The nanobody covers a patch of strands and adjoining loops on a cupin from Eubacteriales, a surface where charged side chains lie among hydrophobic ones. All structures and effects here come from a computed assessment of the interface, not from measurement.

Target: MVLKKENMSTVVRSRLKGGRGDISFLNFADCTGFRNCRLLSEMTLPVGASIGEHTHENESEYYIISEGTGLAVDNGVERIVEKGDLVVTNHGESHKLVNTGDVPLKAIAIIVTYQQ

Starting nanobody: QVQLVESGGGLVQAGDSLRLSCAASGRLSRNANIAWFRQAPGKEREFVAAILWSGDSRYYADSVRGRFTISKDNAKNTVNLRMNSLKSEDTAIYYCAADLKGNPYDYDNEDVYDYWGQGTQVTVSS

Structure prediction before any mutation:
Amino acid sequence: MVLKKENMSTVVRSRLKGGRGDISFLNFADCTGFRNCRLLSEMTLPVGASIGEHTHENESEYYIISEGTGLAVDNGVERIVEKGDLVVTNHGESHKLVNTGDVPLKAIAIIVTYQQ
Amino acid sequence: QVQLVESGGGLVQAGDSLRLSCAASGRLSRNANIAWFRQAPGKEREFVAAILWSGDSRYYADSVRGRFTISKDNAKNTVNLRMNSLKSEDTAIYYCAADLKGNPYDYDNEDVYDYWGQGTQVTVSS
């Protein structure tokens, strides 16, 4: 199956999880018909934008940094992230992502559900 | 088109448990979020809990985490909220809501929910 880019949607979320700014999500798929995948999207965080800290339950979220530089808070521990880095947040864990750079921060976000 | 009907509200004492049920008529999509919101008199409606219709993902407001449990029965087309250790601040009208698009991040944002029940009153006396 090939999902064509012209059929992909974009959603903008403001102050996501108590963060700052407007974060755009390019949804590669609506994940209907995918097993155990709830989100498959590229996020774009403008300069200074953030996703506030939040916890995952019965799912994991992965951020693959594709552009820019930022700060990830991984279970309360601050870590610098840059292109090529992976942030892994499993059940019961929390994370936060901040664009601390001077260009847009882009990440591919994937949510994998444990049972579906 | 989906219709939602809440039941199970009532008057209870602080420390008691109560189970709310939300019966859906019509088809819930696989990706749907089904949520409970509540509104106390004179306050803004606030998020309580949400569940993914075709999975195990569950979400809770910090104020209820550890006390409330959201669950579902796909065969009966119902979503339930078991409320333990009830406090007077849990007094509110509880609403069931559905977001058929299934927003994985905006599950706590009432504006993404297109279908709402009429609500059921929960009153917690001390």
């Amino acid at each position: 199956m090939v999902l064509k880019k012209e059929n992909m949607s974009t959603v903008v979320r403001s102050r996501l999880k108590g963060g700052r700014g407007d974060i755009s999500f390019l949804n590669f798929a609506d994940c209907t018909g995918f097993r155990n995948c709830r989100l498959l999207s590229e996020m774009t965080l403008p300069v200074g934008a953030s996703i506030g800290e939040h916890t995952h339950e019965n799912e994991s979220e992965y951020y693959i940094i594709s552009e820019g530089t930022g700060l990830a808070v991984d279970n309360g521990v601050e870590r610098i992230v840059e292109k090529g880095d992976l942030v892994v947040t499993n059940h019961g864990e929390s994370h936060k992502l901040v664009n601390t750079g001077d260009v847009p921060l882009k990440a591919i976000a994937i949510i994998v559900t444990y049972q579906q | 088109q989906v219709q939602l009907v809440e039941s199970g509200g009532g008057l209870v004492q602080a420390g008691d448990s109560l189970r709310l049920s939300c019966a859906a008529s019509g088809r819930l999509s696989r990706n749907a979020n089904i949520a409970w919101f509540r509104q106390a008199p004179g306050k803004e409606r606030e998020f309580v809990a949400a569940i993914l219709w075709s999975g195990d993902s569950r979400y809770y407001a910090d104020s209820v985490r550890g006390r409330f449990t959201i669950s579902k029965d796909n065969a009966k087309n119902t979503v339930n909220l078991r409320m333990n250790s009830l406090k007077s601040e849990d007094t509110a009208i509880y609403y069931c809501a559905a977001d058929l698009k299934g927003n994985p991040y905006d599950y706590d944002n009432e504006d993404v929910y297109d279908y709402w029940g009429q609500g059921t009153q929960v009153t917690v006396s001390s």

Numbering runs sequentially along each chain, without an antibody scheme. Edits are always to the binder, and each design is compared with the parent sequence, the best so far.

Modeling suggests that, upon changing Pro104 to Glu and Asp106 to Tyr, the binder loses much of its affinity. No reliable pose emerges. In the parent, these CDR3 residues respectively rest against the target's Arg38 and Leu39 and form a salt bridge with its Arg13. Losing either the rigid ring or the charge pair could be responsible.

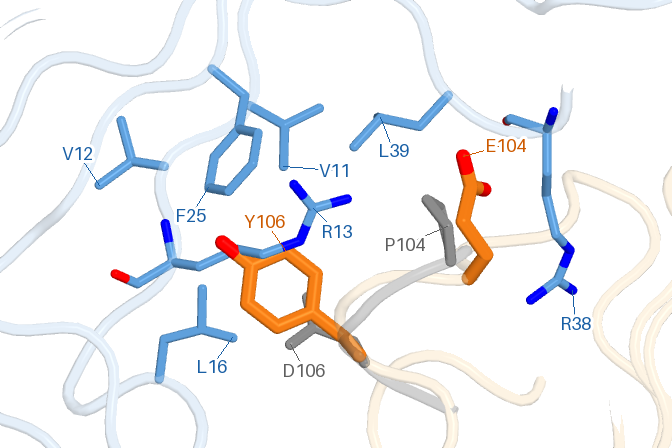
Pro104 to Glu and Asp106 to Tyr, overlaid on the parent pose near Arg13, Arg38 and Leu39, with old side chains gray, new ones orange and target residues blue. Only one of the repeated predictions is pictured each time, with dashes for its possible hydrogen bonds; a bond that most other predictions lack is treated as absent in the text.

For the Asn33 to Ile, Gly55 to Ser and Asp56 to Gly variant, predicted affinity declines steeply. Its placement is uncertain. Isoleucine cannot reproduce the side-chain hydrogen bond from CDR1's Asn33 to the target's Arg38. The accompanying CDR2 edits, beside the target's Asn58 and Gln115, prevent assigning blame.

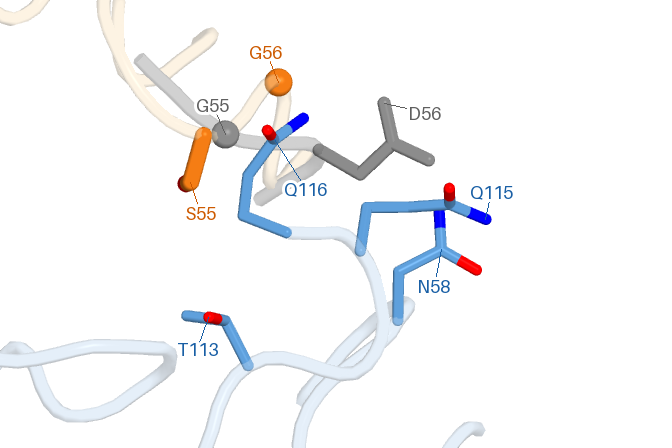
Gly55 to Ser and Asp56 to Gly near the target's Asn58, Thr113 and Gln115.

The Ser29 to Thr, Asn33 to Ile and Leu100 to Gln variant's computed affinity falls sharply. Again the binder finds no dependable position. Ser29 and Leu100 have no lasting target contact in the parent, so suspicion falls on the recurring loss of Asn33, although it is not tested alone.

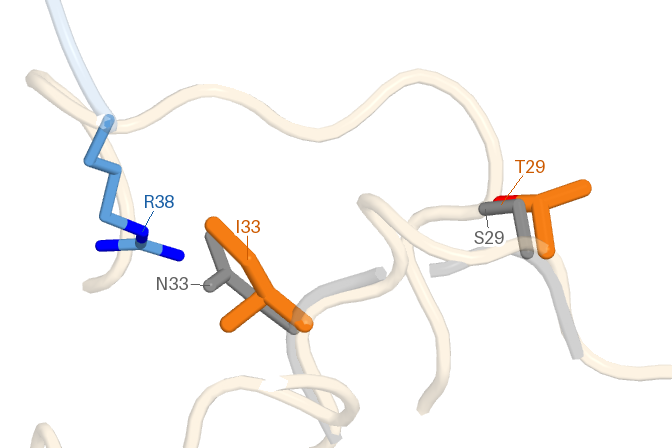
Asn33 to Ile and Ser29 to Thr on the parent pose, with the target's Arg38.

Introduced together, Asp56 to Leu, Ser57 to Tyr and Tyr105 to Ser are a major predicted setback for binding. The complex is poorly defined. The parent's Tyr105 lies against the target's Arg13, Leu16, Phe25 and Leu39 and hydrogen-bonds to Glu61, a span serine cannot cover. The binder's Ser57, which bonds to the target's Glu59, is replaced too.

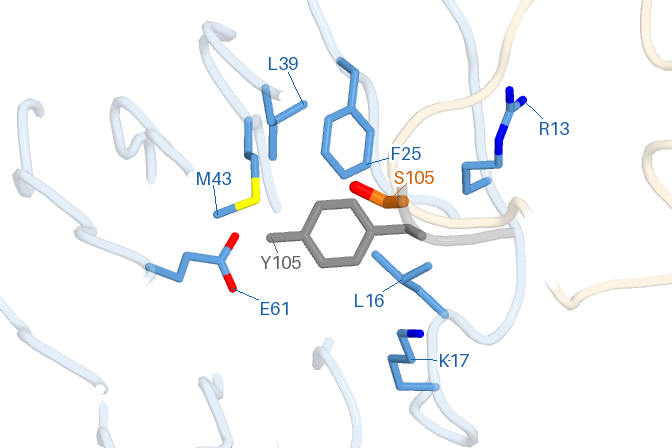
Tyr105 to Ser among the target's Leu16, Phe25, Leu39 and Glu61.

Gly55 to Ser has essentially no predicted effect on binding. Glycine only grazes the target's Gln115, whereas serine settles against Thr113. Elsewhere, the salt bridge from framework Arg65 to the target's Glu57 disappears, as does Pro104's contact with its Arg38. Gains and losses may cancel, and the edit is not kept.

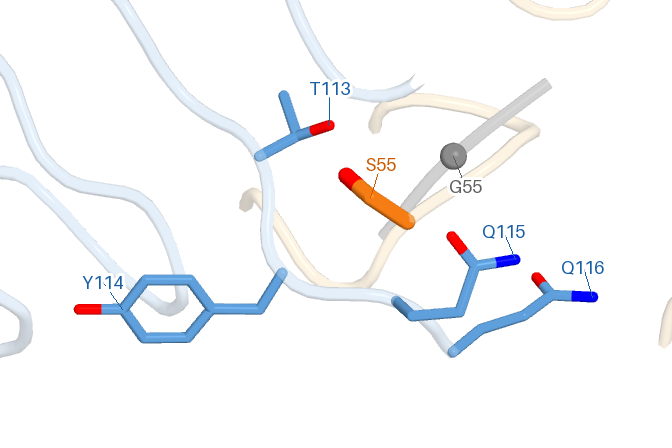
Gly55 to Ser beside the target's Thr113 and Gln115.

With Leu52 to Ile, Ser57 to Asn and Tyr105 to Thr, the nanobody is likely a far poorer binder than the parent sequence. No convincing complex forms. Threonine lacks the aromatic ring and reach of Tyr105, a plausible cause, but the other edits also alter residues touching the target's Arg38 and Glu59.

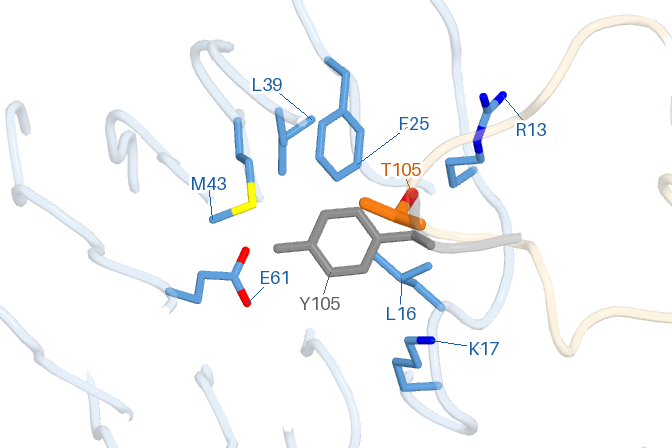
Tyr105 to Thr among the target's Leu16, Phe25, Leu39 and Glu61.

Modeling suggests that, upon changing Asp56 to Gly and Ser57 to Gly, the binder gains affinity. Both positions give up hydrogen bonds, to the target's Asn58 and Glu59 respectively. The binder shifts, losing its hydrogen bonds to the target's Arg38, while its Asn31 bonds to the backbone of the target's Cys31. Removing an acid near the target's Glu57 and Glu59, or freeing the loop, may help. This design becomes the parent sequence.

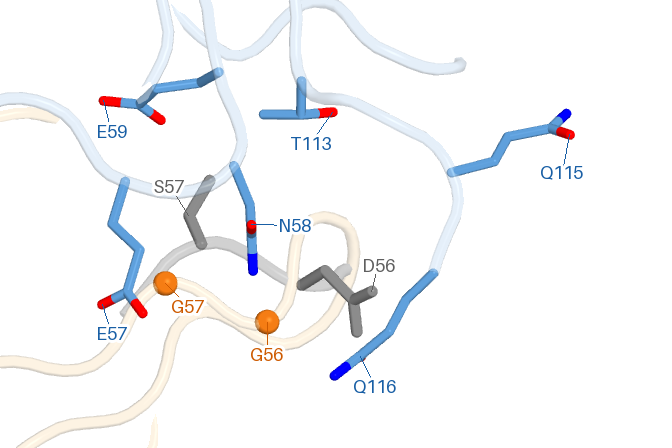
Asp56 to Gly and Ser57 to Gly near the target's Glu57, Asn58 and Glu59.

For the Ser29 to Asp, Arg58 to Gln and Asp106 to Glu variant, expected affinity drops heavily. The model cannot place it with confidence. Neutral glutamine cannot keep Arg58's salt bridge with the target's Glu57, and glutamate lengthens the partner of the target's Arg13. Ser29 merely brushes the target's Thr32 in the parent.

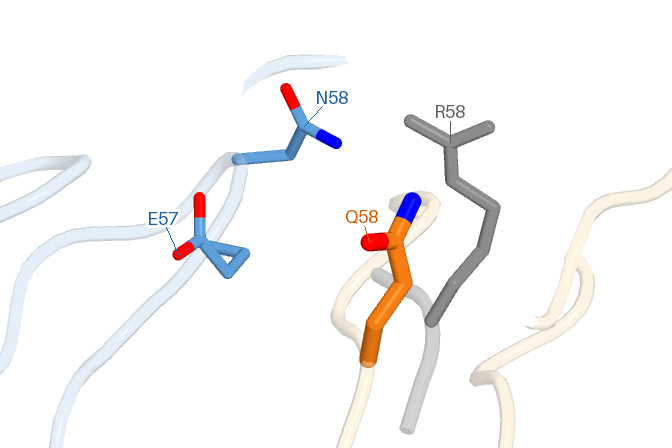
Arg58 to Gln beside the target's Glu57 and Asn58.

The Arg30 to Ser, Leu52 to Tyr and Asn103 to Phe variant's predicted affinity increases greatly. Ser30 removes a positive charge close to the target's Arg35. Tyr52 keeps leucine's contact with the target's Arg38 and also reaches Thr113. Phe103 nestles against the target's hydrophobic Val11 and Phe25, where asparagine only skimmed nearby arginines. The pose shifts, and the binder's Asn33 regains its bond to Arg38. Less repulsion and more buried nonpolar surface may both contribute, and all three edits are carried forward.

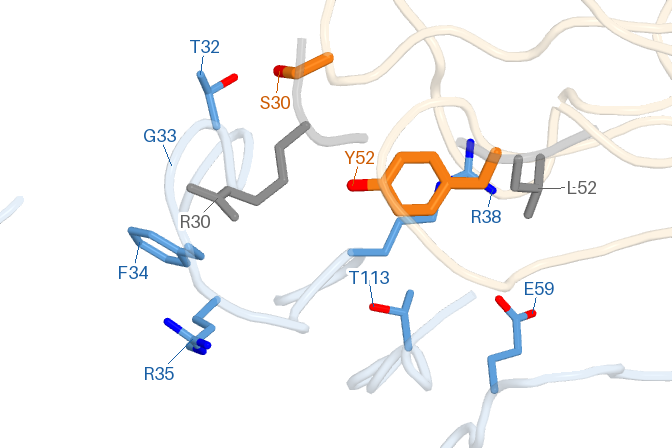
Arg30 to Ser and Leu52 to Tyr near the target's Arg35, Arg38 and Thr113.

Introduced into this binder, Ser29 to Thr is predicted to be a neutral change. Neither side chain holds a persistent target contact, so the extra methyl group probably has little to act on. The parent sequence stays.

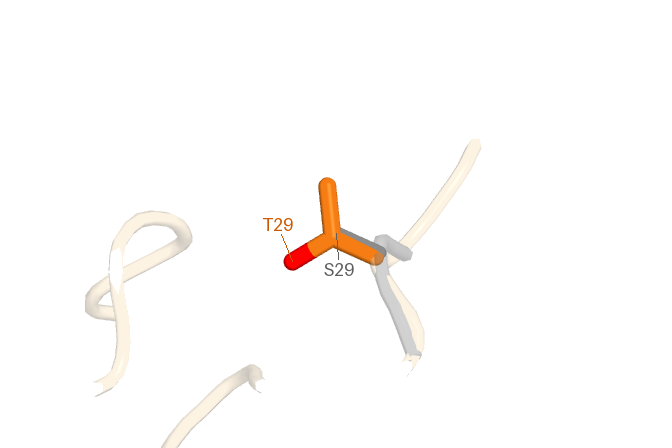
Ser29 to Thr, with no target residue close enough to draw.

Gly56 to Ser with Asp108 to Gln is strongly unfavorable for modeled binding. Ser56 still bonds to the target's Asn58 and Tyr114 and now touches Gln116. Gln108 reduces a salt bridge with the target's Lys17 to a hydrogen bond, while the binder's Tyr105 loses its backbone bond to Lys17 and its packing against His54 and Glu61. A loosened CDR3 may explain the result, though glycine's flexibility could also matter.

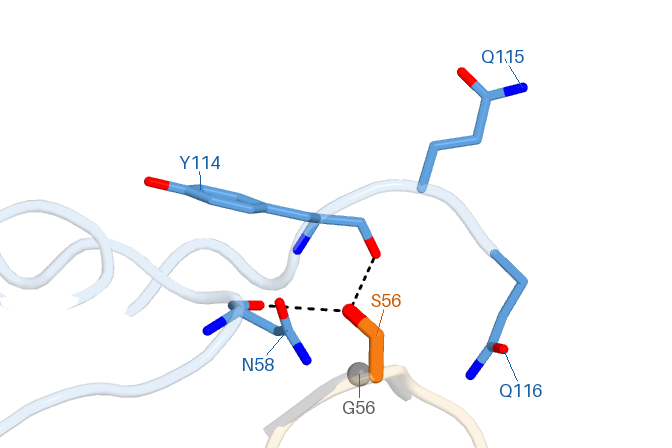
Gly56 to Ser near the target's Asn58, Tyr114 and Gln116.

With Gly57 to Ser, the nanobody is likely a better binder than the parent sequence. Glycine makes only glancing contact, whereas the restored serine hydrogen-bonds to the target's Glu59 and Thr113. The binder's Phe103 also reaches the target's Leu39. A small hydroxyl seems to suit this polar spot, hinting that the earlier double-glycine gain came from position 56, although the surroundings have since changed. The edit is kept.

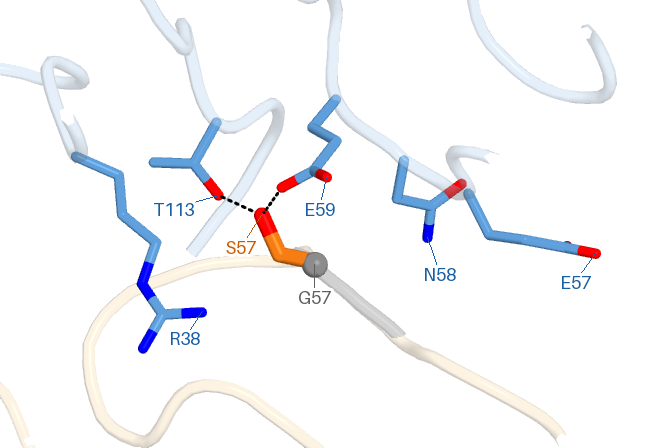
Gly57 to Ser beside the target's Glu59 and Thr113.

Modeling suggests that, upon changing Tyr52 to Phe and Tyr59 to Leu, the binder loses a great deal of affinity. No trustworthy pose results. Both edits remove a hydroxyl, but it is Tyr59 that hydrogen-bonds to the target's Arg38 and Glu59, while Tyr52 makes packing contacts. That makes position 59 the likelier cause.

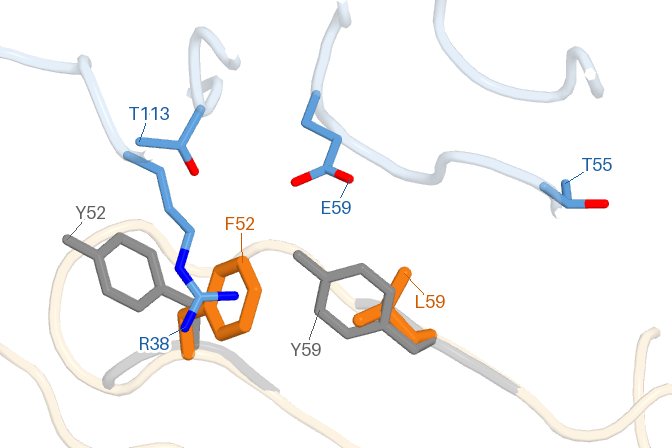
Tyr52 to Phe and Tyr59 to Leu on the parent pose, near the target's Arg38, Glu59 and Thr113.

For the Asp106 to Glu variant, computed affinity declines markedly. The salt bridge with the target's Arg13 survives, but the binder's Phe103 parts from the target's Leu39 and its Tyr105 stops bonding to Tyr63. The extra methylene may displace CDR3, though with other contacts gained, this does not fully explain so large a drop.

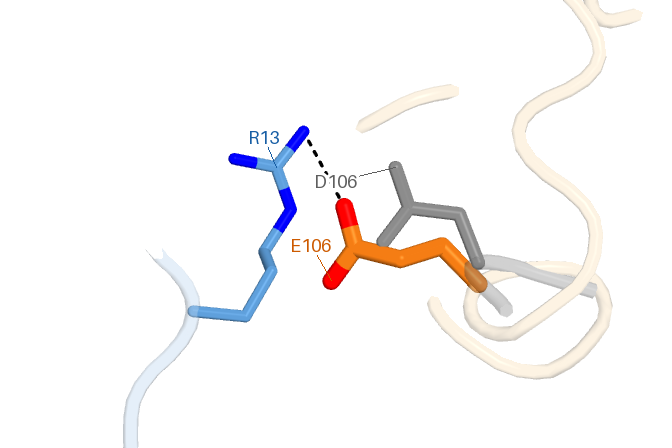
Asp106 to Glu beside the target's Arg13.

The Gly56 to Pro, Phe103 to Leu and Tyr105 to Ile variant's predicted affinity decreases severely. Its position on the target is unresolved. Proline stiffens a backbone that bonds to the target's Asn58, Thr113 and Tyr114. The other edits remove the aromatic rings against the target's Phe25 and Leu39, and isoleucine cannot bond to its Glu61 or Tyr63. Any of these could matter.

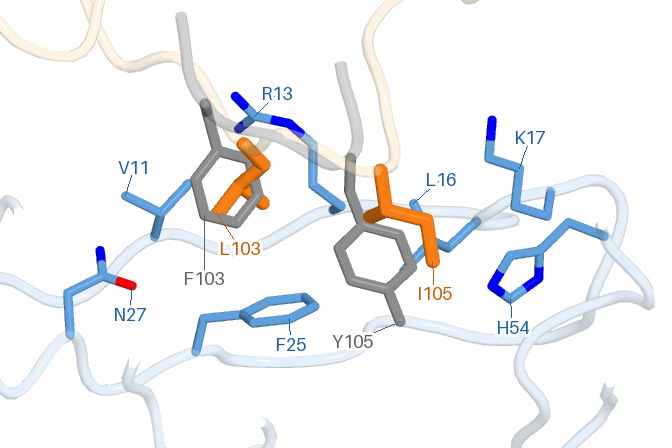
Phe103 to Leu and Tyr105 to Ile near the target's Val11, Leu16 and Phe25.

The best design overall carries Arg30 to Ser, Leu52 to Tyr, Asp56 to Gly and Asn103 to Phe, with Ser57 restored. It has a confidently modeled interface and is predicted to bind far better than the start.

Final nanobody: QVQLVESGGGLVQAGDSLRLSCAASGRLSSNANIAWFRQAPGKEREFVAAIYWSGGSRYYADSVRGRFTISKDNAKNTVNLRMNSLKSEDTAIYYCAADLKGFPYDYDNEDVYDYWGQGTQVTVSS

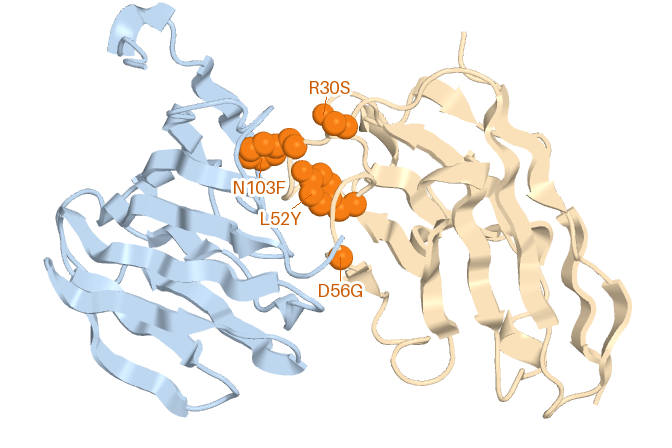
The final complex, target pale blue and binder pale orange, with side chains that differ from the start as orange spheres.

The predictions favor aromatic residues at binder positions 103 and 105 against the target's Val11, Leu16, Phe25 and Leu39, with Tyr105 also bonding to Glu61 and Tyr63. Beside them, Pro104 provides packing, and Asp106 and Asp108 pair with the target's Arg13 and Lys17. The target's Arg38 and Glu59 suit hydrogen-bonding partners, supplied by Asn33, Ser57 and Tyr59, with Tyr52 lying against Arg38 and glycine at 56 letting the backbone approach.

The predictions disfavor lengthening Asp106, even with its charge intact. On evidence from combined edits only, they also argue against shrinking Tyr105, making positions 33 or 59 nonpolar, neutralizing Asp108, and placing a positive charge at position 30 near the target's Arg35.